Biochemist: The target is a DNA-binding response regulator from Gammaproteobacteria, possibly just one domain of it: MRVLVVDDDPALRSGLCEQLQAAGLDAESAARADEADTWVRTTRFAAVVLDLGLPDGDGLDLIRQWRHRGIDTPVLVLSARGTPDERADGLEAGANDYLGKPFHGRELLARLRRLMQGNASLREPLRLGPDGSVRFDLVDESVEREGEQLALSPTLRRVLGVLVAARGRAVSKAHLMDQVRDLEAVASDNAVEQWIRRLRQRLGAALIVTVPGQGYAVTLFRRSP

The starting minibinder is: MARPLTAEDFRELGLDDLIAGALEEVEDLDPDAPYAIPFEVDGQEYVAFVMPDPDDPSRRVIFGYAPREDDFPVPLDPPVPIRRRRR

The predicted pose of the binder on its target:
């Protein structure tokens, strides 16, 4: 499961990422609100650990934007700010839990696991494509087509996961390349096009659409009204 | 809110021709790729989903659409053919 850590303190970010990795979680980090927003809009996270005091804006405004857009990723707020009004503002913005600084790492992990377990129990594999024949599990990145498990390379699973996390919105070629950097040592100029072609071949031509001038988007399945 | 659009609504409102024209403006159009093309009806923004016709690869069909604020396409049954390019 992947967790995003958002804090402008490089020592705290590094320390939290090490603790999360030691606990068996995949950890990504961001120092700024705009970087965090890009991550959350384009990558599925099981939870976000968010400091409110970011150099480029208030973390509560970031949560409000996410909730307005229908992004329900669990958020654990880290806050040195402690007035009752500020905590109420966090709940109204859509934060799921808070933890005051200074904190004990074991308490952070316990709260974070509670958030991820509650959210994970509500998450079912997403159905994709116009006929819903493809199912993708955002937690373990497993893929089925028409009831059969498919073996996708780690790169193709990551690309599909990024597209699904964008919830049908376009993801740029450059962002897709960034998201697979740890899996691909060298990528050709047309690598993204090749990955998209392979996904279409394996999962159906209608699964991923090209959005002119913007990139690629997955088609989500709409259940009947 | 506007009622759901049917395949016949696409033809009657000329949306098939509008979407065909928008495709002609796509730089380096991939003939095998599906596309998402924006369109508007009565001030509401939508996205049409277009792909090669599985039964006739020389043409395309609109297989679904979505309102701009909705991430879930509504399928068109039957799909709406795009048989002519705009002139």
């Amino acid at each position: 499961m992947r967790v995003l850590v958002v804090d402008d303190d490089p020592a705290l970010r590094s320390g939290l990422c090490e603790q999360l990795q030691a606990a068996g979680l995949d950890a990504e980090s961001a120092a700024r609100a705009d970087e965090a927003d890009t991550w959350v809009r384009t990558t599925r996270f099981a939870a976000v650990v968010l400091d409110l005091g970011l150099p480029d804006g208030d973390g509560l405004d970031l949560i409000r934007q996410w909730r307005h857009r229908g992004i329900d990723t669990p958020v654990l707020v880290l806050s040195a700010r402690g007035t009752p009004d500020e905590r109420a503002d966090g709940l109204e913005a859509g934060a799921n839990d808070y933890l005051g600084k200074p904190f004990h790492g074991r308490e952070l992990l316990a709260r974070l696991r509670r958030l991820m377990q509650g959210n994970a129990s509500l998450r079912e594999p997403l159905r994709l494509g116009p006929d819903g024949s493809v199912r993708f599990d955002l937690v373990d990145e497993s893929v089925e087509r028409e009831g059969e498990q498919l073996a996708l390379s780690p790169t193709l699973r990551r690309v599909l996961g990024v597209l699904v996390a964008a919830r049908g919105r376009a993801v740029s070629k450059a962002h897709l390349m960034d998201q697979v950097r740890d899996l691909e040592a060298v990528a050709s100029d047309n690598a993204v096009e090749q990955w998209i072609r392979r996904l279409r071949q394996r999962l159906g031509a209608a699964l991923i659409v090209t959005v002119p001038g913007q990139g690629y988007a997955v088609t989500l399945f709409r259940r009947s009204p | 809110m506007a009622r759901p659009l049917t395949a016949e609504d696409f033809r009657e409102l000329g949306l098939d021709d509008l979407i065909a024209g928008a495709l002609e403006e796509v730089e380096d159009l991939d003939p095998d790729a599906p596309y998402a093309i924006p369109f508007e009806v009565d001030g509401q923004e939508y996205v049409a989903f277009v792909m090669p016709d599985p039964d006739d690869p020389s043409r395309r069909v609109i297989f679904g659409y979505a309102p701009r604020e909705d991430d879930f396409p509504v399928p068109l049954d039957p799909p709406v053919p795009i048989r002519r390019r705009r002139r």

Structural biologist: Every structure and outcome we discuss is a model's prediction, plausible but unconfirmed by experiment.

Biochemist: The first round makes the replacement F72R in a binder loop. What happens?

Structural biologist: Predicted affinity increases. F72 lay against the target's L220, F221 and R222, hydrogen bonding to R222 through the backbone. Arginine keeps only the packing on R222, bringing like charges together, and the binder's D70 loses its salt bridge there. However, the binder's P73 and P75 now rest on the target's F221, so I infer that the benefit comes from how the loop settles. F72R joins the incumbent, our best design so far.

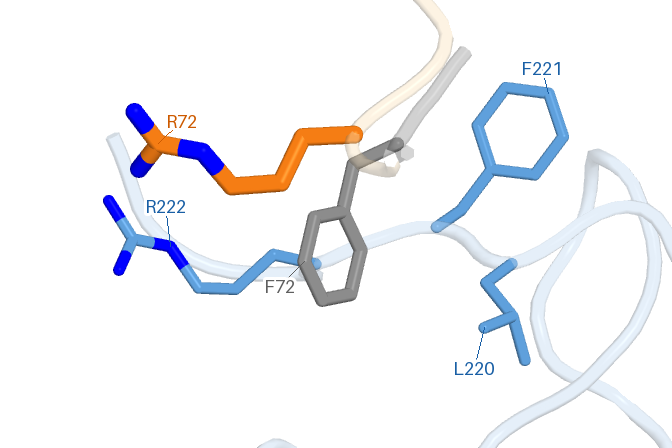
F72R near the target's L220, F221 and R222, with the old side chain gray, the new one orange and target residues blue. Each close-up shows one of several predicted models, with close polar atoms joined by dashes; the text counts only contacts that most of the models share.

Biochemist: What about Y35R in the binder's first strand, with M51Q in its second?

Structural biologist: That pair is expected to reduce affinity sharply. Y35 covered the target's T210 and P212, and M51 touched its A206. The variant has no reliable placement, so I can't describe new contacts. Putting more polar groups on these largely nonpolar patches may be costly, but neither replacement can be singled out.

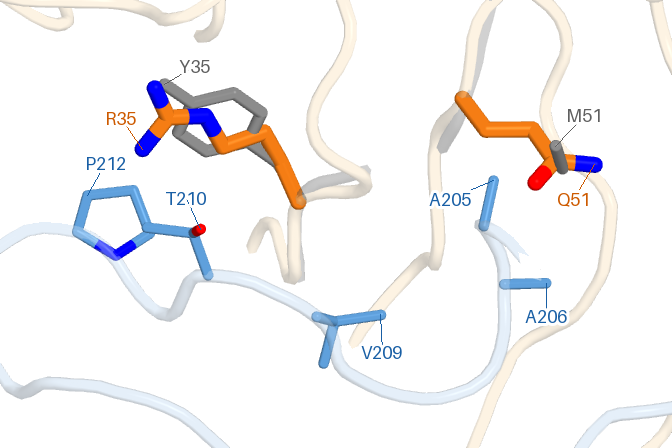
Y35R and M51Q laid onto the earlier pose, by the target's A206, T210 and P212.

Biochemist: And D71E with P73A, in the loop around the binder's R72?

Structural biologist: Together they are expected to enhance affinity. D71 only grazed the target's R167 and L220, whereas the longer glutamate lies against R167. A73 keeps proline's contact with the target's F221 and adds backbone hydrogen bonds with L220 and R222. Alanine has the backbone NH that proline lacks, which plausibly helps, though the credit belongs to the pair. Both are carried forward.

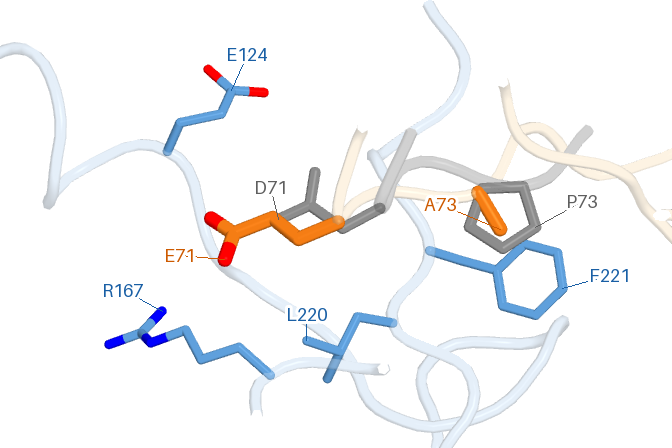
P73A and D71E beside the target's R167, L220 and F221.

Biochemist: Next come P34A, just before the binder's first strand, and the loop replacement V74D.

Structural biologist: Predicted affinity decreases steeply. A34 retains proline's packing on the target's V209 and its backbone hydrogen bond with T210, while packing on R200 gives way to a backbone hydrogen bond. V74 leaned on the target's R222, but aspartate finds no lasting partner. The binder shifts, losing its F49 contact with T219, its F63 contact with F221 and its A73 hydrogen bond with L220. Position 74 looks the likelier cause, although this round can't separate the two.

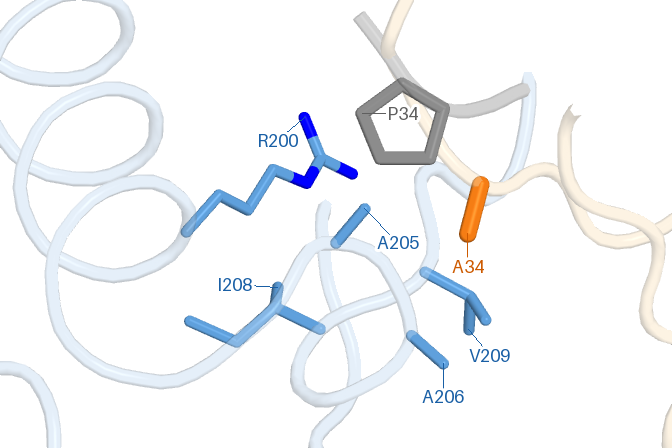
P34A near the target's R200, A205 and V209.

Biochemist: What does the binder loop make of A73N alone?

Structural biologist: Here the model gives a large decrease in affinity. Asparagine keeps the backbone hydrogen bond with the target's L220, but loses the one with R222 and the packing on F221. The binder's F63 and P75 also leave F221, while its I37 gains a contact with the target's P212. I suspect the larger side chain keeps the loop from seating closely.

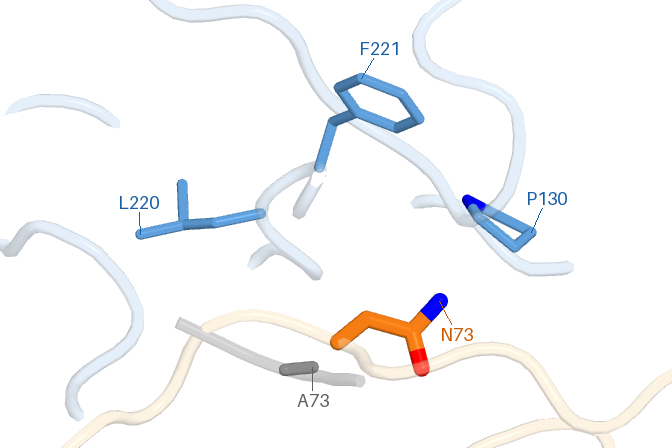
A73N beside the target's P130, L220 and F221.

Biochemist: Suppose the binder's first strand takes Y35I.

Structural biologist: Affinity is expected to decrease. Tyrosine spanned the target's T210 and P212, but isoleucine reaches only P212. The binder's R72 also ends up near the like-charged R167 of the target. Isoleucine generally suits a strand, yet it seems to cover less of this surface than the broad ring does.

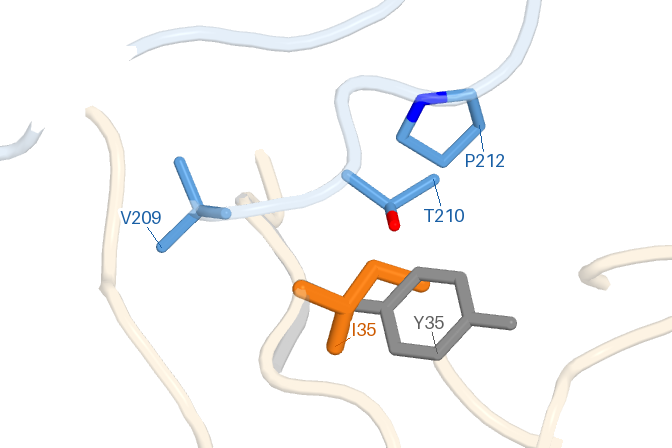
Y35I by the target's T210 and P212, with the old binder laid onto the new pose.

Biochemist: How about D28E with V74D, both in binder loops?

Structural biologist: Predicted affinity falls a long way. Neither aspartate nor glutamate at 28 stays in touch with the target. Position 74 again loses its packing on the target's R222, and the binder adopts a different pose. V74D is common to this pair and the earlier one, which strengthens my suspicion without isolating it.

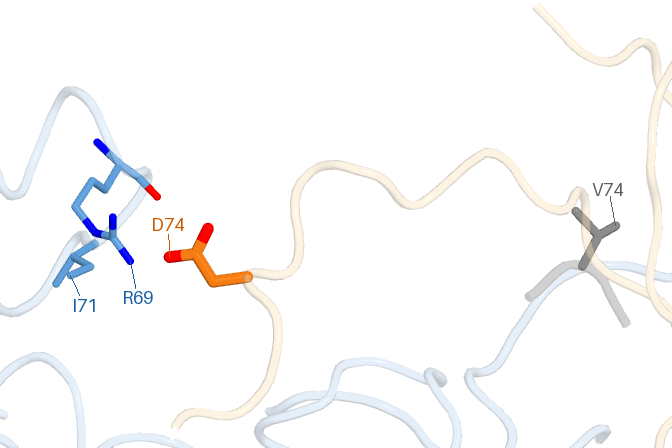
V74D near the target's R69 and I71, with the old binder laid onto the new pose.

Biochemist: Take F49M in the binder's second strand, together with R72D.

Structural biologist: Predicted affinity is essentially unchanged, so the incumbent stays. F49 touched the target's V209 and T219, while the flexible, still hydrophobic methionine touches T219 and F221. D72 lies against the target's R222 as arginine did. Reversing that charge brings no evident benefit, although the two replacements could offset each other.

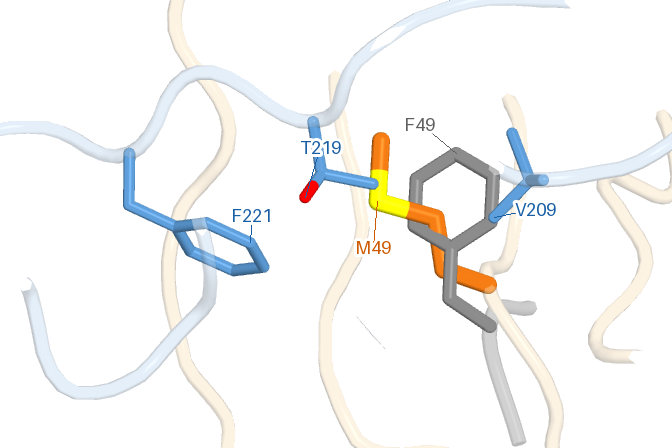
F49M among the target's V209, T219 and F221.

Biochemist: What if the binder's loops receive P34Y and D70Y?

Structural biologist: They are expected to reduce affinity greatly. In the incumbent, P34 sits against the target's R200 and V209 and hydrogen bonds to the T210 backbone, while D70 again has its salt bridge with R222. The model can't place the variant with any certainty. Tyrosine can't form that salt bridge and may be too bulky at 34, but either could be responsible.

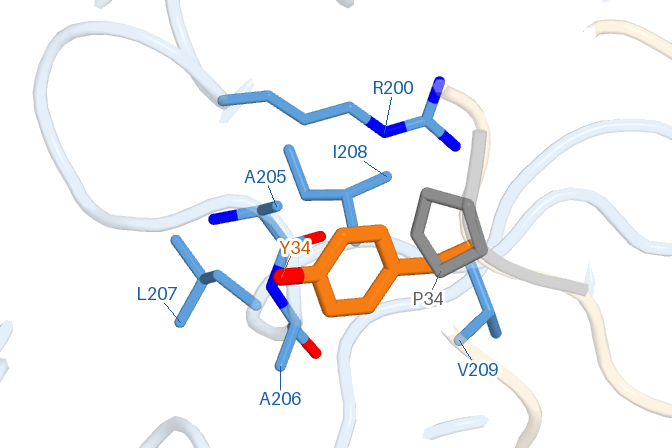
P34Y laid onto the earlier pose, near the target's R200 and V209.

Biochemist: And V74D by itself?

Structural biologist: Predicted affinity decreases sharply, so this replacement alone is enough for a loss like that of both earlier pairs. With valine's packing on the target's R222 gone, the binder shifts. Its F63 and A73 leave the target's F221, and A73 loses its hydrogen bond with L220 while meeting R169. Aspartate beside arginine sounds attractive, but no steady contact forms. Valine probably suits the nonpolar stem of that arginine and helps hold the loop.

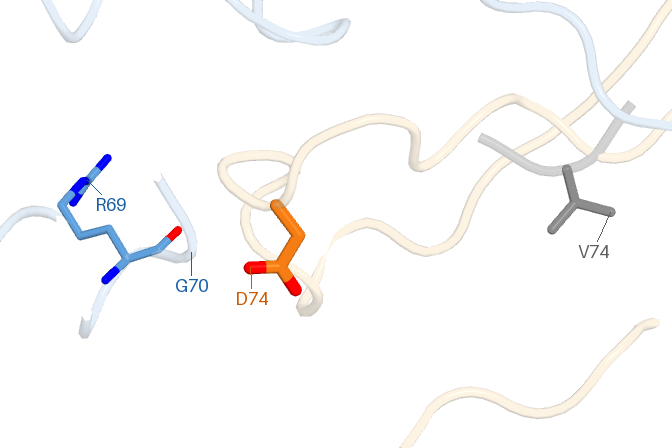
V74D near the target's R69 and G70, with the old binder laid onto the new pose.

Biochemist: Back in the binder's first strand, what does Y35L do?

Structural biologist: It is expected to reduce affinity. Leucine keeps the target's T210 and loses P212, the reverse of isoleucine. Neither aliphatic side chain spans both, which suggests that tyrosine's breadth matters more than hydrophobicity alone.

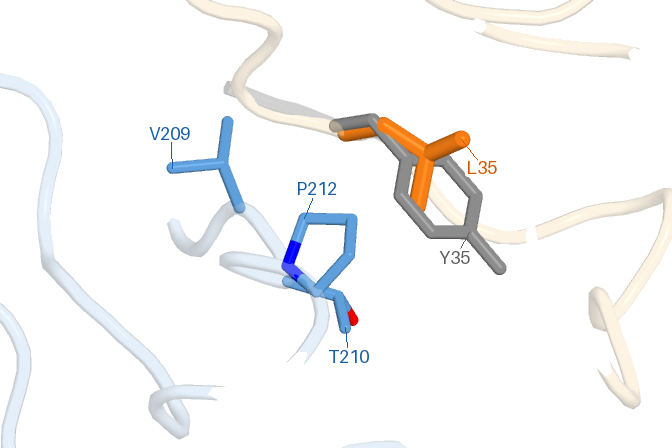
Y35L beside the target's V209, T210 and P212.

Biochemist: Now R72W and P75Y, in the same binder loop?

Structural biologist: Modelled affinity holds about level, and neither is kept. Position 72 moves from the target's R222 to R223 and P225. Position 75 leaves F221 for G129, P130 and L220, hydrogen bonding to the L220 backbone. The binder's I37 gains the target's P212, but its F63 and A73 lose F221, and A73 loses its bond with L220. The gains and losses apparently cancel.

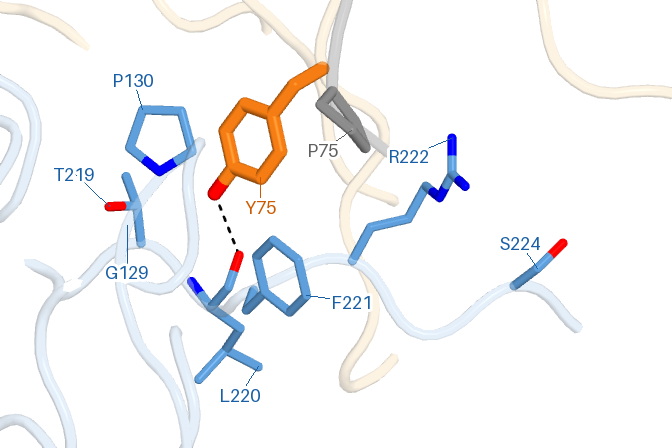
P75Y near the target's G129, P130, L220 and F221.

Biochemist: And R72W paired with A73D?

Structural biologist: A large decrease in affinity is predicted. Tryptophan stays on the target's R222. D73 touches T219 and L220 and hydrogen bonds to the L220 backbone, but alanine's backbone pairing and F221 contact are gone. The binder shifts, and its F63 leaves F221 too. Since R72W was tolerated alongside P75Y, I lean toward A73D as the cause, without proof.

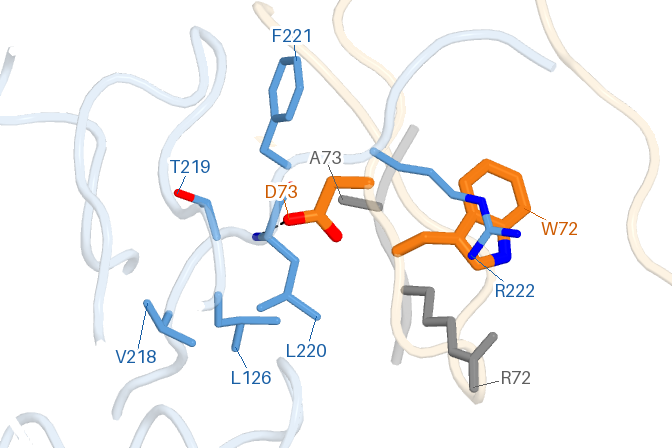
A73D and R72W by the target's T219, L220, F221 and R222.

Biochemist: What comes of V26I, in an earlier binder loop?

Structural biologist: Predicted affinity hardly moves. Both side chains rest on the target's P212, and the extra carbon finds no new partner. Either branched hydrophobic residue seems adequate, and the incumbent keeps valine.

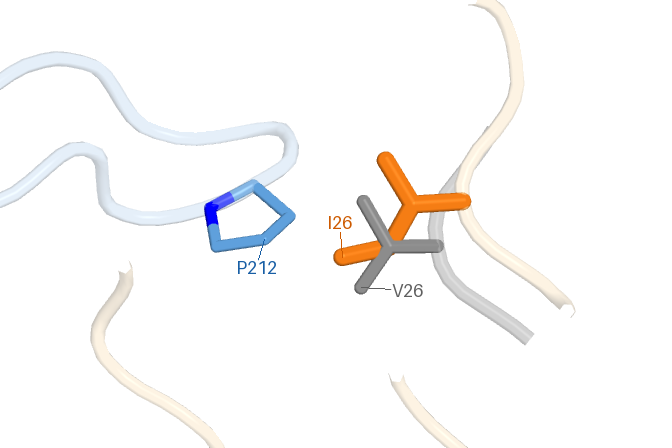
V26I beside the target's P212.

Biochemist: Consider Q44V in the binder's second strand, with A73I.

Structural biologist: Computed affinity decreases. Position 44 has no stable target contact either way. I73 keeps the backbone hydrogen bond with the target's L220 and touches P130, but loses the R222 bond and the F221 packing. The binder's F63 and P75 also leave F221, although its R72 arrives there. Q44V may contribute, but the resemblance to A73N suggests that size matters at 73, even for a nonpolar residue.

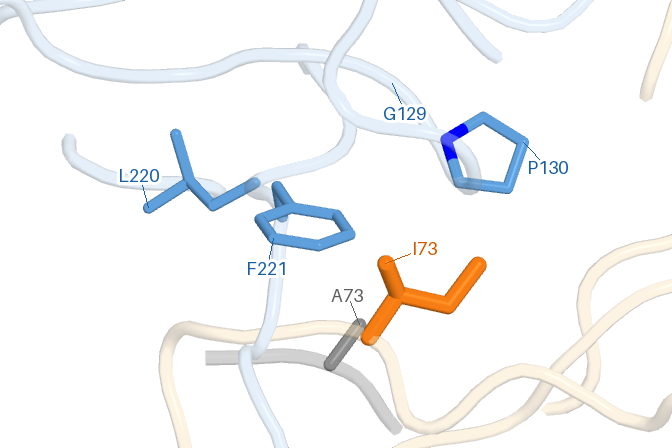
A73I near the target's P130, L220 and F221.

Biochemist: What about P34A with A66K, in the binder's third strand?

Structural biologist: This combination is expected to enhance affinity, and both replacements are kept. A34 again preserves the contacts with the target's V209 and T210 and swaps packing on R200 for a backbone hydrogen bond. Position 66 makes no sustained target contact before or after. Elsewhere, the binder's F49 reaches the target's F221, its E71 reaches L220, and its R72 hydrogen bonds to the F221 backbone. The contacts don't reveal which replacement drives this.

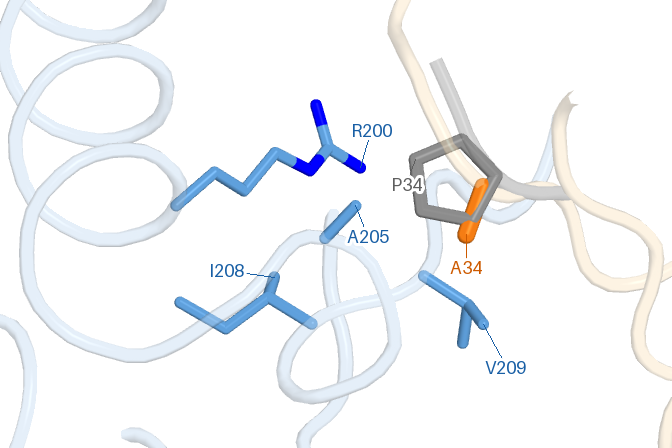
P34A beside the target's R200, I208 and V209.

Biochemist: Which design comes out best overall?

Structural biologist: The one carrying P34A, A66K, D71E, F72R and P73A. Its predicted affinity is far above the starting design's, and its interface is modelled with confidence: MARPLTAEDFRELGLDDLIAGALEEVEDLDPDAAYAIPFEVDGQEYVAFVMPDPDDPSRRVIFGYKPREDERAVPLDPPVPIRRRRR

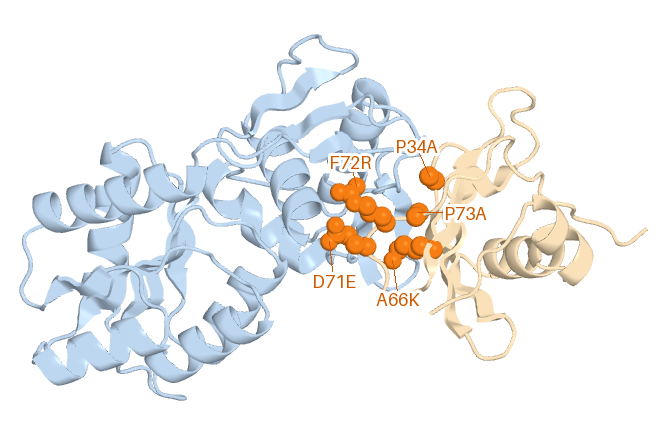
The final complex, with the target pale blue, the binder pale orange and side chains that differ from the start as orange spheres.

Biochemist: So what does this target want from a binder?

Structural biologist: The predictions favor backbone pairing at two sites, supported by nonpolar packing. At the first, the binder's A34 and A36 pair with the target's T210, while a broad ring, Y35, spans T210 and P212. The binder's V26, F49, M51 and F63 supply hydrophobic contacts across the target's P212, V209, A206 and F221.

At the second, a small residue with a free backbone NH, the binder's A73, pairs with the target's L220 and R222. Beside it, V74 lies on R222 and P75 on F221. The binder's acidic D30, D70 and E71 form salt bridges with the target's R197, R222 and R167 respectively, though none is tested alone. Position 72 seems more permissive, at least in paired replacements.

The predictions argue against aliphatic substitutes at binder position 35, larger side chains at 73 and aspartate at 74. They also disfavor Y35R with M51Q, and P34Y with D70Y. A nearby target arginine is not, by itself, a reason to add an acid.